# Reshaping a nanobody against an aspartyl protease

An arginine projects from a helix of the target, an aspartyl protease, offering a positive charge and a long flank for a binder to lean on. Beside it lie a methionine and an aspartate.

Target sequence: MGHTVVKVKVYNPSDGSKSLDLELLVDTGSTYTWIRNDRLMRLNISPIGRRKFRTIEGRIIEREIGEAVVECMGRRATTIVVFAEKNDSEVLGLHALEGLGLEVDPITRQLKEVEAILAL

Starting nanobody: QVQLQESGGGLVQAGGSLRLSCAASGSLADFDYVGWYRQAPGKQREFVAISNRTSTYYAGSVKGRFTISRDNAKNTVYLQMNSLEPEDTAVYYCNVGRSNSDYWGQGTQVTVSA

Here is the predicted structure of the unmutated complex.
């Protein structure tokens, strides 16, 4: 299975003057976007809670979550981000993709705009 | 412009302790975060510890052994390093920042001998 890496600009929702350019692996199997905790701390993004996650091995881990604005392909969306630790992958998750109106093109393996966003 | 001056590095035996200091030329209360990074020869700079106004995070390799702290009256950031191991050998850099600005010190060498 191929993988898709994209450029994303990340902002603090409360202070759009500071941003960080990242390359993230697109992972539609991840509900949330995962970004290293020190990167989020440098943007002065604060945790808003904790969430439990099940690893592939079936173990339950706990991580803090926060809110960030992500920008990709000229589109912005506010999304939940997980404060990732060193051994966690940094990924652009499904919640962010849907908020951006983007999907992975199965042929080119690149992001493309969805035809229409689901209503209801 | 903010200037940062690290001190307290040196040679120490494995199992020993050091405290690094980082003196800032401006008021620490003005920064959103304070942190420490390190770079071993031939490796990329890596995260060690960071603290903002609400939270503190450590790299997994130093968690439980290192403690970041600050003294706002002295405008100084500290890194207490206990139970040092040879893999902790690196140049340690102080890092502070606010909304639009990000400042780095020149680094202090820590060498941990077996």
């Amino acid at each position: 299975m191929g993988h898709t890496v994209v450029k994303v600009k990340v902002y603090n929702p409360s202070d759009g003057s500071k941003s960080l350019d990242l390359e993230l692996l697109v992972d539609t199997g991840s509900t949330y976007t995962w970004i290293r905790n020190d990167r989020l701390m440098r943007l002065n993004i604060s945790p808003i809670g904790r969430r439990k996650f099940r690893t592939i091995e079936g173990r339950i881990i706990e991580r803090e979550i926060g809110e960030a604005v992500v920008e990709c392909m000229g589109r912005r969306a506010t999304t939940i981000v997980v404060f990732a630790e060193k051994n966690d992958s940094e990924v652009l998750g499904l919640h962010a993709l849907e908020g951006l109106g983007l999907e992975v093109d199965p042929i080119t393996r690149q992001l493309k705009e969805v035809e229409a966003i689901l209503a209801l | 412009q903010v200037q940062l001056q690290e001190s307290g590095g040196g040679l120490v035996q494995a199992g020993g302790s050091l405290r690094l200091s980082c003196a800032a030329s401006g008021s620490l209360a003005d920064f959103d975060y304070v942190g420490w990074y390190r770079q071993a020869p031939g490796k990329q700079r890596e995260f060690v510890a960071i603290s903002n106004r609400t939270s503190t995070y450590y790299a997994g390799s130093v968690k439980g052994r290192f403690t970041i702290s600050r003294d706002n009256a002295k405008n100084t950031v500290y890194l207490q390093m206990n139970s040092l191991e040879p893999e902790d050998t690196a140049v340690y850099y102080c890092n502070v920042g606010r909304s639009n600005s990000d400042y780095w010190g020149q680094g202090t060498q820590v060498t941990v001998s077996a």

Every structure and binding effect described here comes from computer prediction rather than a laboratory test. Residues are numbered sequentially along each chain, without an antibody numbering scheme.

That arginine is target Arg42, initially met by binder Tyr33 from the CDR1 loop and Asn95 and Asp102 from CDR3. CDR2 covers target Met41, while the framework reaches target Asp38 and Lys86. Each step modifies the current lead, the best design so far, and is compared with it.

## Step 1: I50P, S55G, N100D

Our calculations indicate that I50P, S55G and N100D strongly disfavor complex formation. In CDR2, Ile50 rests against target Asp38 and Met41, and Ser55 against Met41 and Pro47; CDR3's Asn100 is peripheral. The variant has no reliable placement. Proline and glycine may disturb the backbone that presents CDR2.

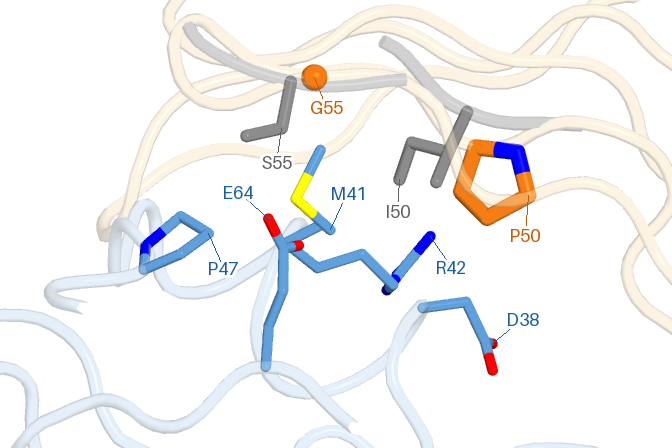
I50P and S55G overlaid on the earlier pose near target Asp38, Met41 and Pro47, with old side chains gray, new ones orange and target residues blue. Throughout, dashed lines are the polar contacts of just the one model drawn; the discussion ignores those that don't recur across predictions.

## Step 2: Y57F, D102Y

Following Y57F and D102Y, the target is predicted to be bound far worse than by the current lead. The replacements remove the groups behind CDR2 Tyr57's hydrogen bond to target Glu64 and Asp102's salt bridge to target Arg42. No trustworthy complex emerges, and the two losses cannot be separated.

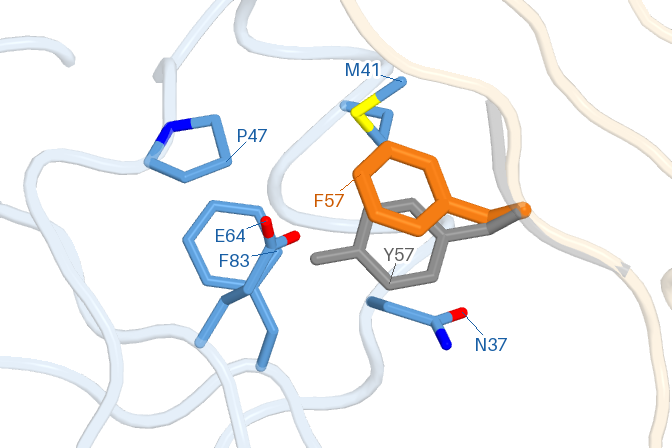
Y57F overlaid on the earlier pose, near target Asn37, Met41, Glu64 and Phe83.

## Step 3: N52M, S55W, S99H

N52M, S55W and S99H probably leave the binder holding the target much less tightly, by our prediction. Binder Asn52 and Ser55 lie against target Met41, and Ser99 hydrogen-bonds to target Asp15. Larger side chains might crowd these places, but the variant's position is too uncertain to tell.

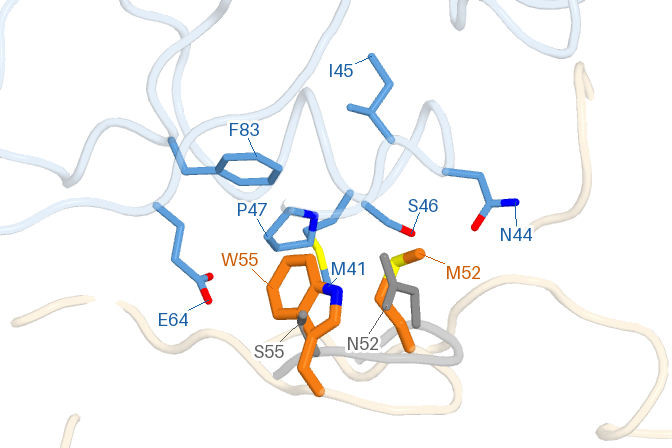
S55W and N52M overlaid on the earlier pose, near target Met41, Asn44 and Pro47.

## Step 4: S51R, S99R, S101R

Our calculations indicate that S51R, S99R and S101R are roughly neutral toward complex formation. Binder position 51 still only grazes target Met41, and neither new CDR3 arginine finds a stable partner. Hydrogen bonds from binder Ser99 to target Asp15 and from Asn95 to Arg42 disappear. Binder Asn100 and Asp102 now engage target Lys18, which may compensate. The lead is unchanged.

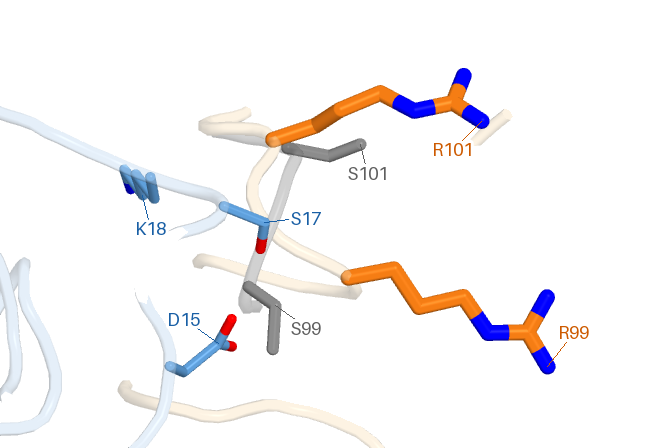
S99R and S101R beside target Asp15, Ser17 and Lys18.

## Step 5: S55R, S99A, N100D

Following S55R, S99A and N100D, the target is predicted to be bound better, and this variant becomes the current lead. Binder Arg55 keeps serine's contact with target Pro47 and reaches far enough to form a salt bridge with Glu64. Binder Tyr33 and Asn52 gain hydrogen bonds to target Arg42 and the Met41 backbone, respectively.

In exchange, binder Tyr57 releases target Glu64 and Phe83, Asn95 loses its bond to Arg42, and Ala99 gives up serine's bond to Asp15. Binder Asp100 has no lasting contact here. The new charge pair is a plausible source of the gain, though it is not tested alone.

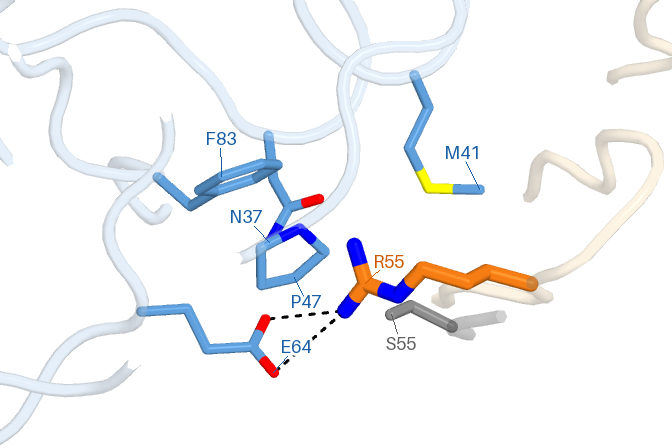
S55R among target Met41, Pro47, Glu64 and Phe83.

## Step 6: Y33F, T56S, S101D

Y33F, T56S and S101D probably leave the binder holding the target more tightly, as modelled, and all three are carried forward. Binder Asp101 turns a glancing contact with target Lys18 into a salt bridge. Phe33 loses tyrosine's hydrogen bond but keeps its ring against target Arg42, while framework Tyr37 switches its hydrogen bond from target Asp38 to that arginine.

Binder Asn52 adds a bond to target Asn44, Arg55 settles against Met41, and position 56 stays marginal. The benefit may be spread across these adjustments.

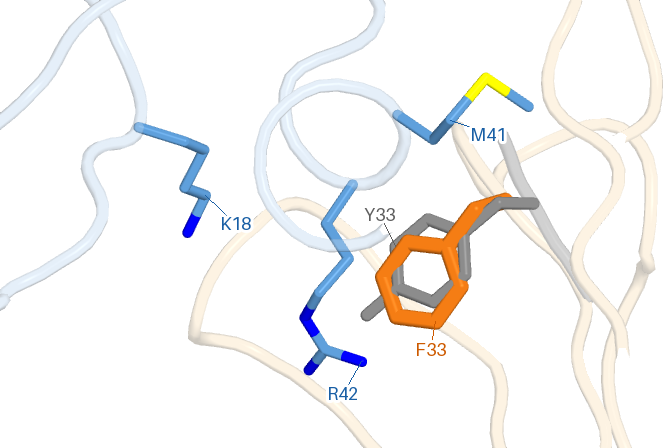
Y33F with target Lys18, Met41 and Arg42.

## Step 7: F33H, R98P

Our calculations indicate that F33H and R98P strongly disfavor complex formation. Binder His33 still lies against target Arg42, but Pro98 keeps none of Arg98's contacts with target Asp15, Ser17 and Lys18. Binder Tyr37 and Asn95 also lose their bonds to Arg42. Proline's rigid backbone may reshape CDR3, although histidine could contribute too.

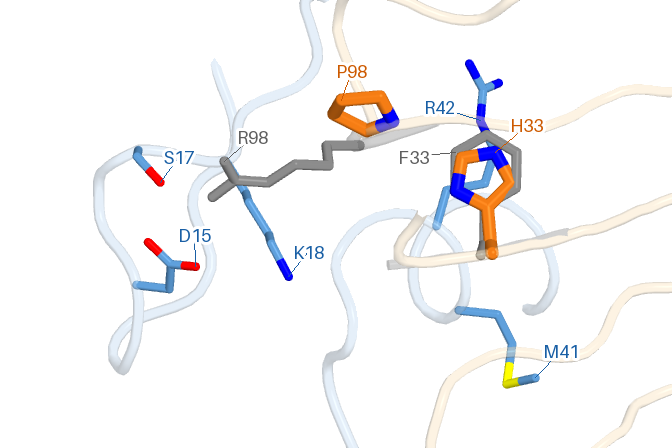
R98P and F33H with target Asp15, Ser17, Lys18 and Arg42.

## Step 8: N52Y, S56N, D101E

Following N52Y, S56N and D101E, the target is expected to be bound far worse, with no dependable arrangement of the pair. Binder Asn52's compact amide bonds to both target Asn44 and the Met41 backbone, a geometry tyrosine is unlikely to copy. Position 56 contributes little contact, while Glu101 lengthens the side chain paired with target Lys18.

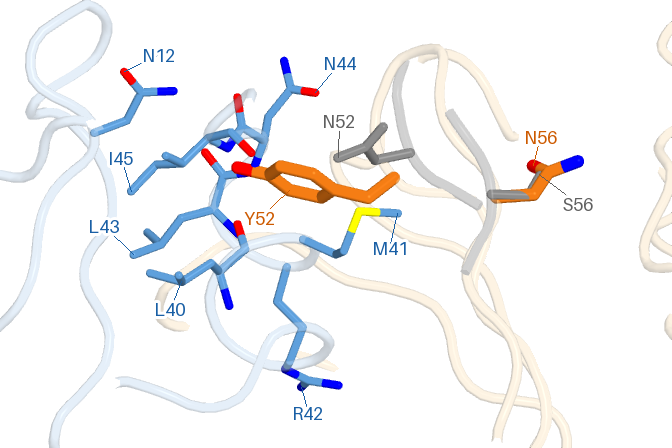
N52Y and S56N overlaid on the earlier pose, near target Met41, Arg42 and Asn44.

## Step 9: A99Y, D100R

A99Y and D100R probably leave the binder with a much weaker computed hold. In the current lead, Ala99 has nestled among target Lys18, Ser19, Leu20 and Leu43, its backbone bonded to Arg42. Binder Asp100 touches target Leu20 and bonds to the Asp21 backbone, despite their like charges.

Both new side chains merely skim the target near Ser17, and binder Arg98 loses its salt bridge to target Asp15. The snug space around alanine may not admit a ring.

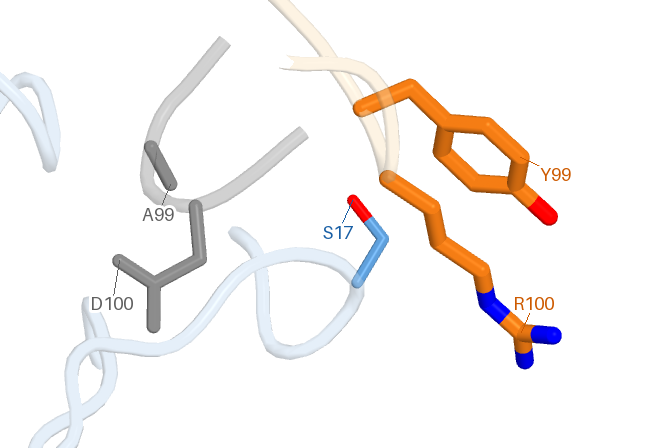
A99Y and D100R near target Ser17, with the old binder overlaid on the new pose.

## Step 10: S51E, A99D, D102N

Our calculations indicate that S51E, A99D and D102N strongly disfavor complex formation, and the binder's location becomes uncertain. Asp99 would put a charge beside target Leu20 and Leu43, while Asn102 cannot form a salt bridge with target Arg42. Either could matter more than changing the peripheral binder Ser51.

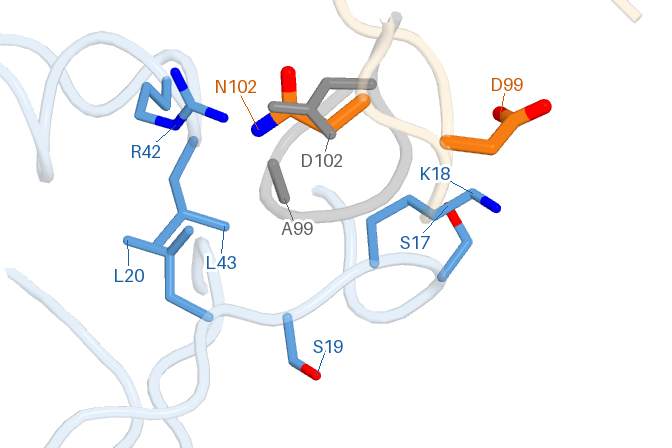
A99D and D102N overlaid on the earlier pose, near target Leu20, Arg42 and Leu43.

## Step 11: Y57N, A99D, D102N

Following Y57N, A99D and D102N, the target is predicted to be bound far worse, again without a credible pose. Binder Tyr57 now covers target Asn37, Asp38 and Met41 and bonds to Glu85; asparagine offers less nonpolar surface. Because the CDR3 replacements repeat those of step 10, this says little about position 57 itself.

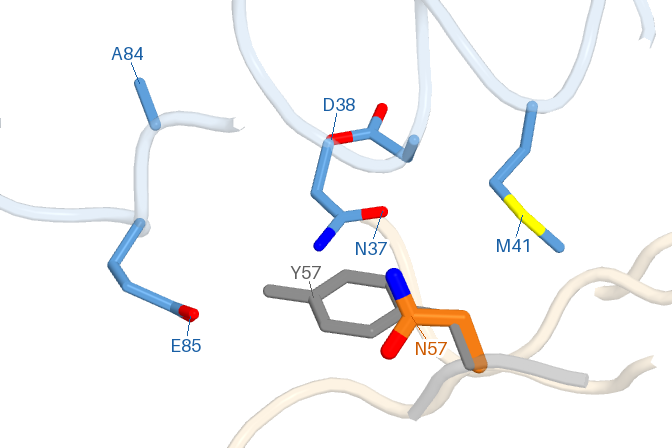
Y57N overlaid on the earlier pose, near target Asn37, Asp38, Met41 and Glu85.

## Step 12: I50R, R55Q, R98L

I50R, R55Q and R98L probably leave the binder attached much less tightly, and the prediction yields no settled complex. Binder Arg50 would bring positive charge to isoleucine's nonpolar contact with target Met41 and Arg42. Gln55 and Leu98 lack the charges that pair with target Glu64 and Asp15, respectively.

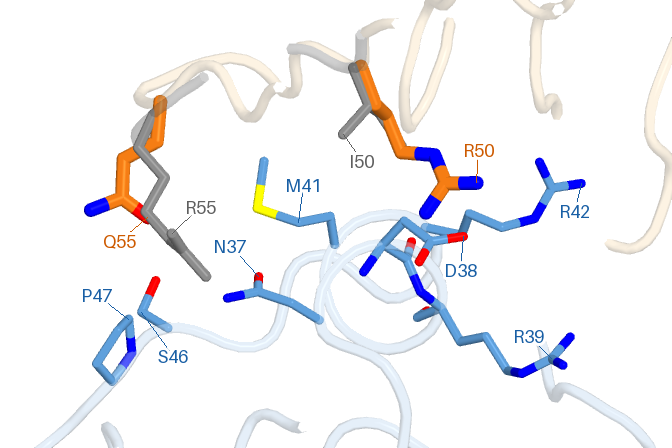
I50R and R55Q overlaid on the earlier pose, near target Asp38, Met41, Arg42 and Pro47.

## Step 13: F33W, S56T, D100F

Our calculations indicate that F33W, S56T and D100F strongly disfavor complex formation. No convincing pose remains. Binder Trp33 enlarges the ring against target Arg42, and Phe100 cannot make aspartate's side-chain bond to the target Asp21 backbone. Thr56 restores a residue present in earlier leads, making the aromatics likelier causes.

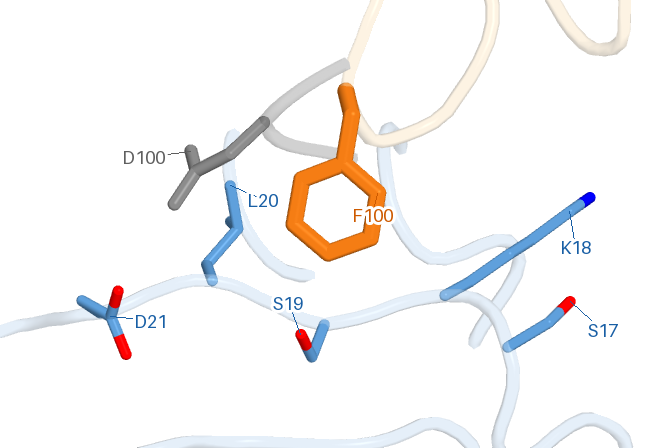
D100F beside target Ser19, Leu20 and Asp21.

## Step 14: R53H, R98Y, D100Q

Following R53H, R98Y and D100Q, the target is expected to be bound far worse. The binder shifts, and His53 in CDR2 loses arginine's contact and backbone hydrogen bond with target Asn44. Tyr98 and Gln100 leave their predecessors' partners and only brush target Arg42, while binder Ala99 slips from target Lys18 and Ser19. Which replacement drives the movement is unclear.

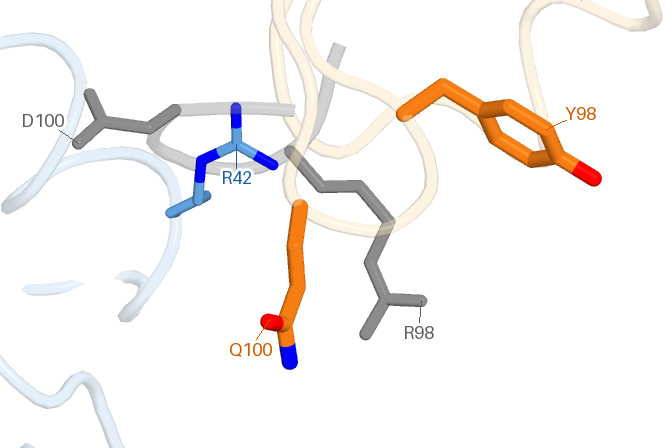
D100Q and R98Y near target Arg42, with the old binder overlaid on the new pose.

## Step 15: F33L, Y57W

F33L and Y57W probably leave the binder with much lower predicted affinity, and it cannot be placed with certainty. Binder Leu33 removes the flat ring against target Arg42, while Trp57 may be too bulky beside target Asn37 and Met41.

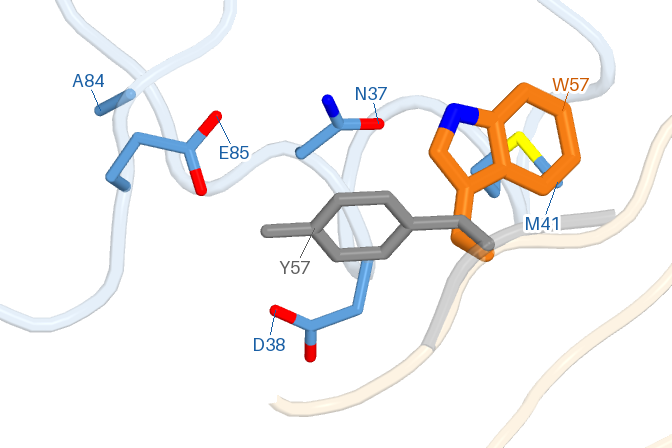
Y57W overlaid on the earlier pose, near target Asn37, Asp38, Met41 and Glu85.

## Step 16: F33Y, R55E, D100Q

Our calculations indicate that F33Y, R55E and D100Q strongly disfavor complex formation. Binder Tyr33 regains its hydrogen bond to target Arg42, and Gln100 bonds to target Ser19. Glu55, however, retains only target Pro47, losing Asn37, Met41 and the Glu64 salt bridge. Binder Asn95 and Arg98 also lose polar contacts. Reversing the charge near target Glu64 is a likely contributor.

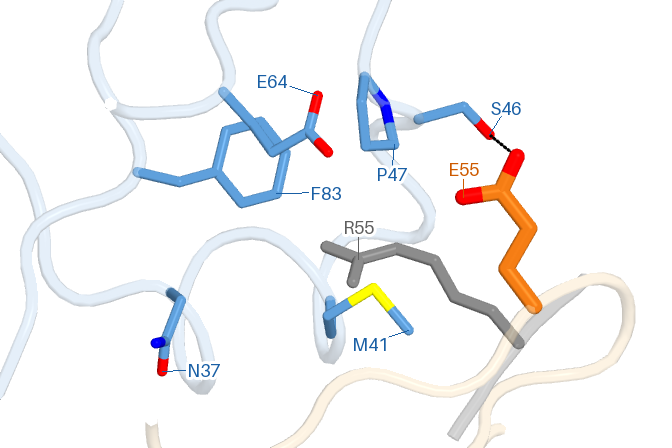
R55E among target Asn37, Met41, Pro47 and Glu64.

## Step 17: Y57L, R98W

Following Y57L and R98W, the target is predicted to be bound better, making this the current lead. Binder Leu57 keeps contact with target Asn37 and Met41 but gives up Asp38 and the Glu85 hydrogen bond. Trp98 stays against target Lys18 while dropping arginine's bonds to Asp15 and Ser17. Binder Tyr37 regains its bond to target Asp38.

The contacts alone do not explain the gain. Leucine may suit the methionine, and tryptophan the lysine's hydrocarbon stem, but neither is tested separately.

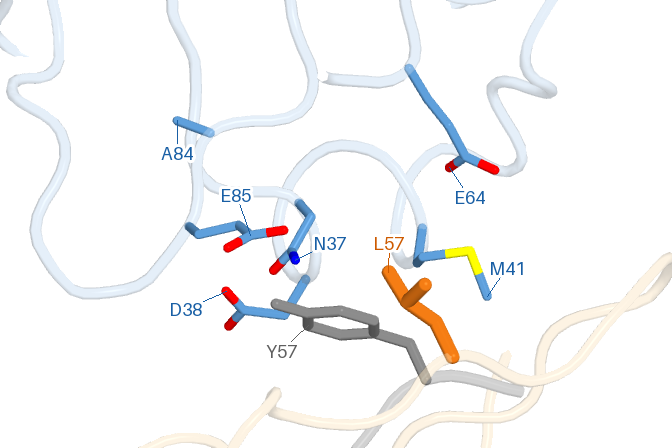
Y57L near target Asn37, Asp38, Met41 and Glu85.

## The resulting design

The best design overall carries Y33F, S55R, T56S, Y57L, R98W, S99A, N100D and S101D. It is predicted to bind far better than the starting nanobody, with a confidently modelled interface.

Final sequence: QVQLQESGGGLVQAGGSLRLSCAASGSLADFDFVGWYRQAPGKQREFVAISNRTRSLYAGSVKGRFTISRDNAKNTVYLQMNSLEPEDTAVYYCNVGWADDDYWGQGTQVTVSA

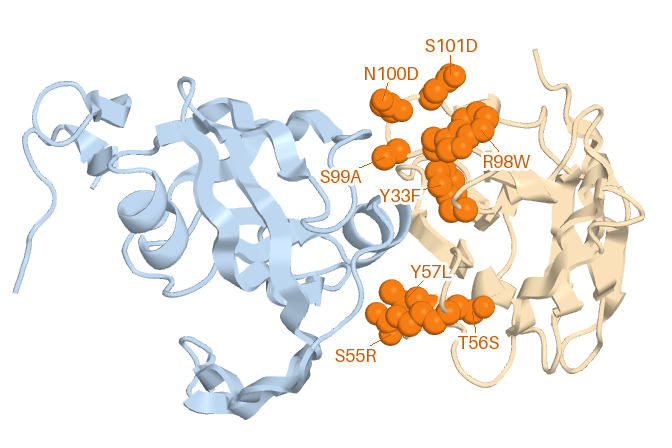
The whole final complex, with the target pale blue, the binder pale orange and side chains that differ from the start as orange spheres.

## What this target wants

The predictions favor surrounding target Arg42 with a six-membered aromatic ring at binder position 33, a hydrogen-bonding Asn95 and a negative Asp102. Around target Met41, they favor nonpolar Ile50 and Leu57, a compact Asn52 that also bonds to target Asn44, and a long, positive Arg55 reaching target Glu64. Binder Arg53 and Thr54 add hydrogen bonds to target Asn44 and Ser46. In the framework, Tyr37 and Phe47 meet target Asp38, and Glu46 pairs with Lys86.

In CDR3, the favored design sets Trp98 against target Lys18 and a small Ala99 beside target Leu20 and Leu43. Binder Asp100 and Asp101 are retained, though neither is a clear contact in the final model.

The predictions argue against proline at binder positions 50 and 98, bulk at 52, a negative charge at 55, tyrosine or aspartate in place of Ala99, and removing the charge at 102. Because replacements always come in groups, each of these preferences remains an inference.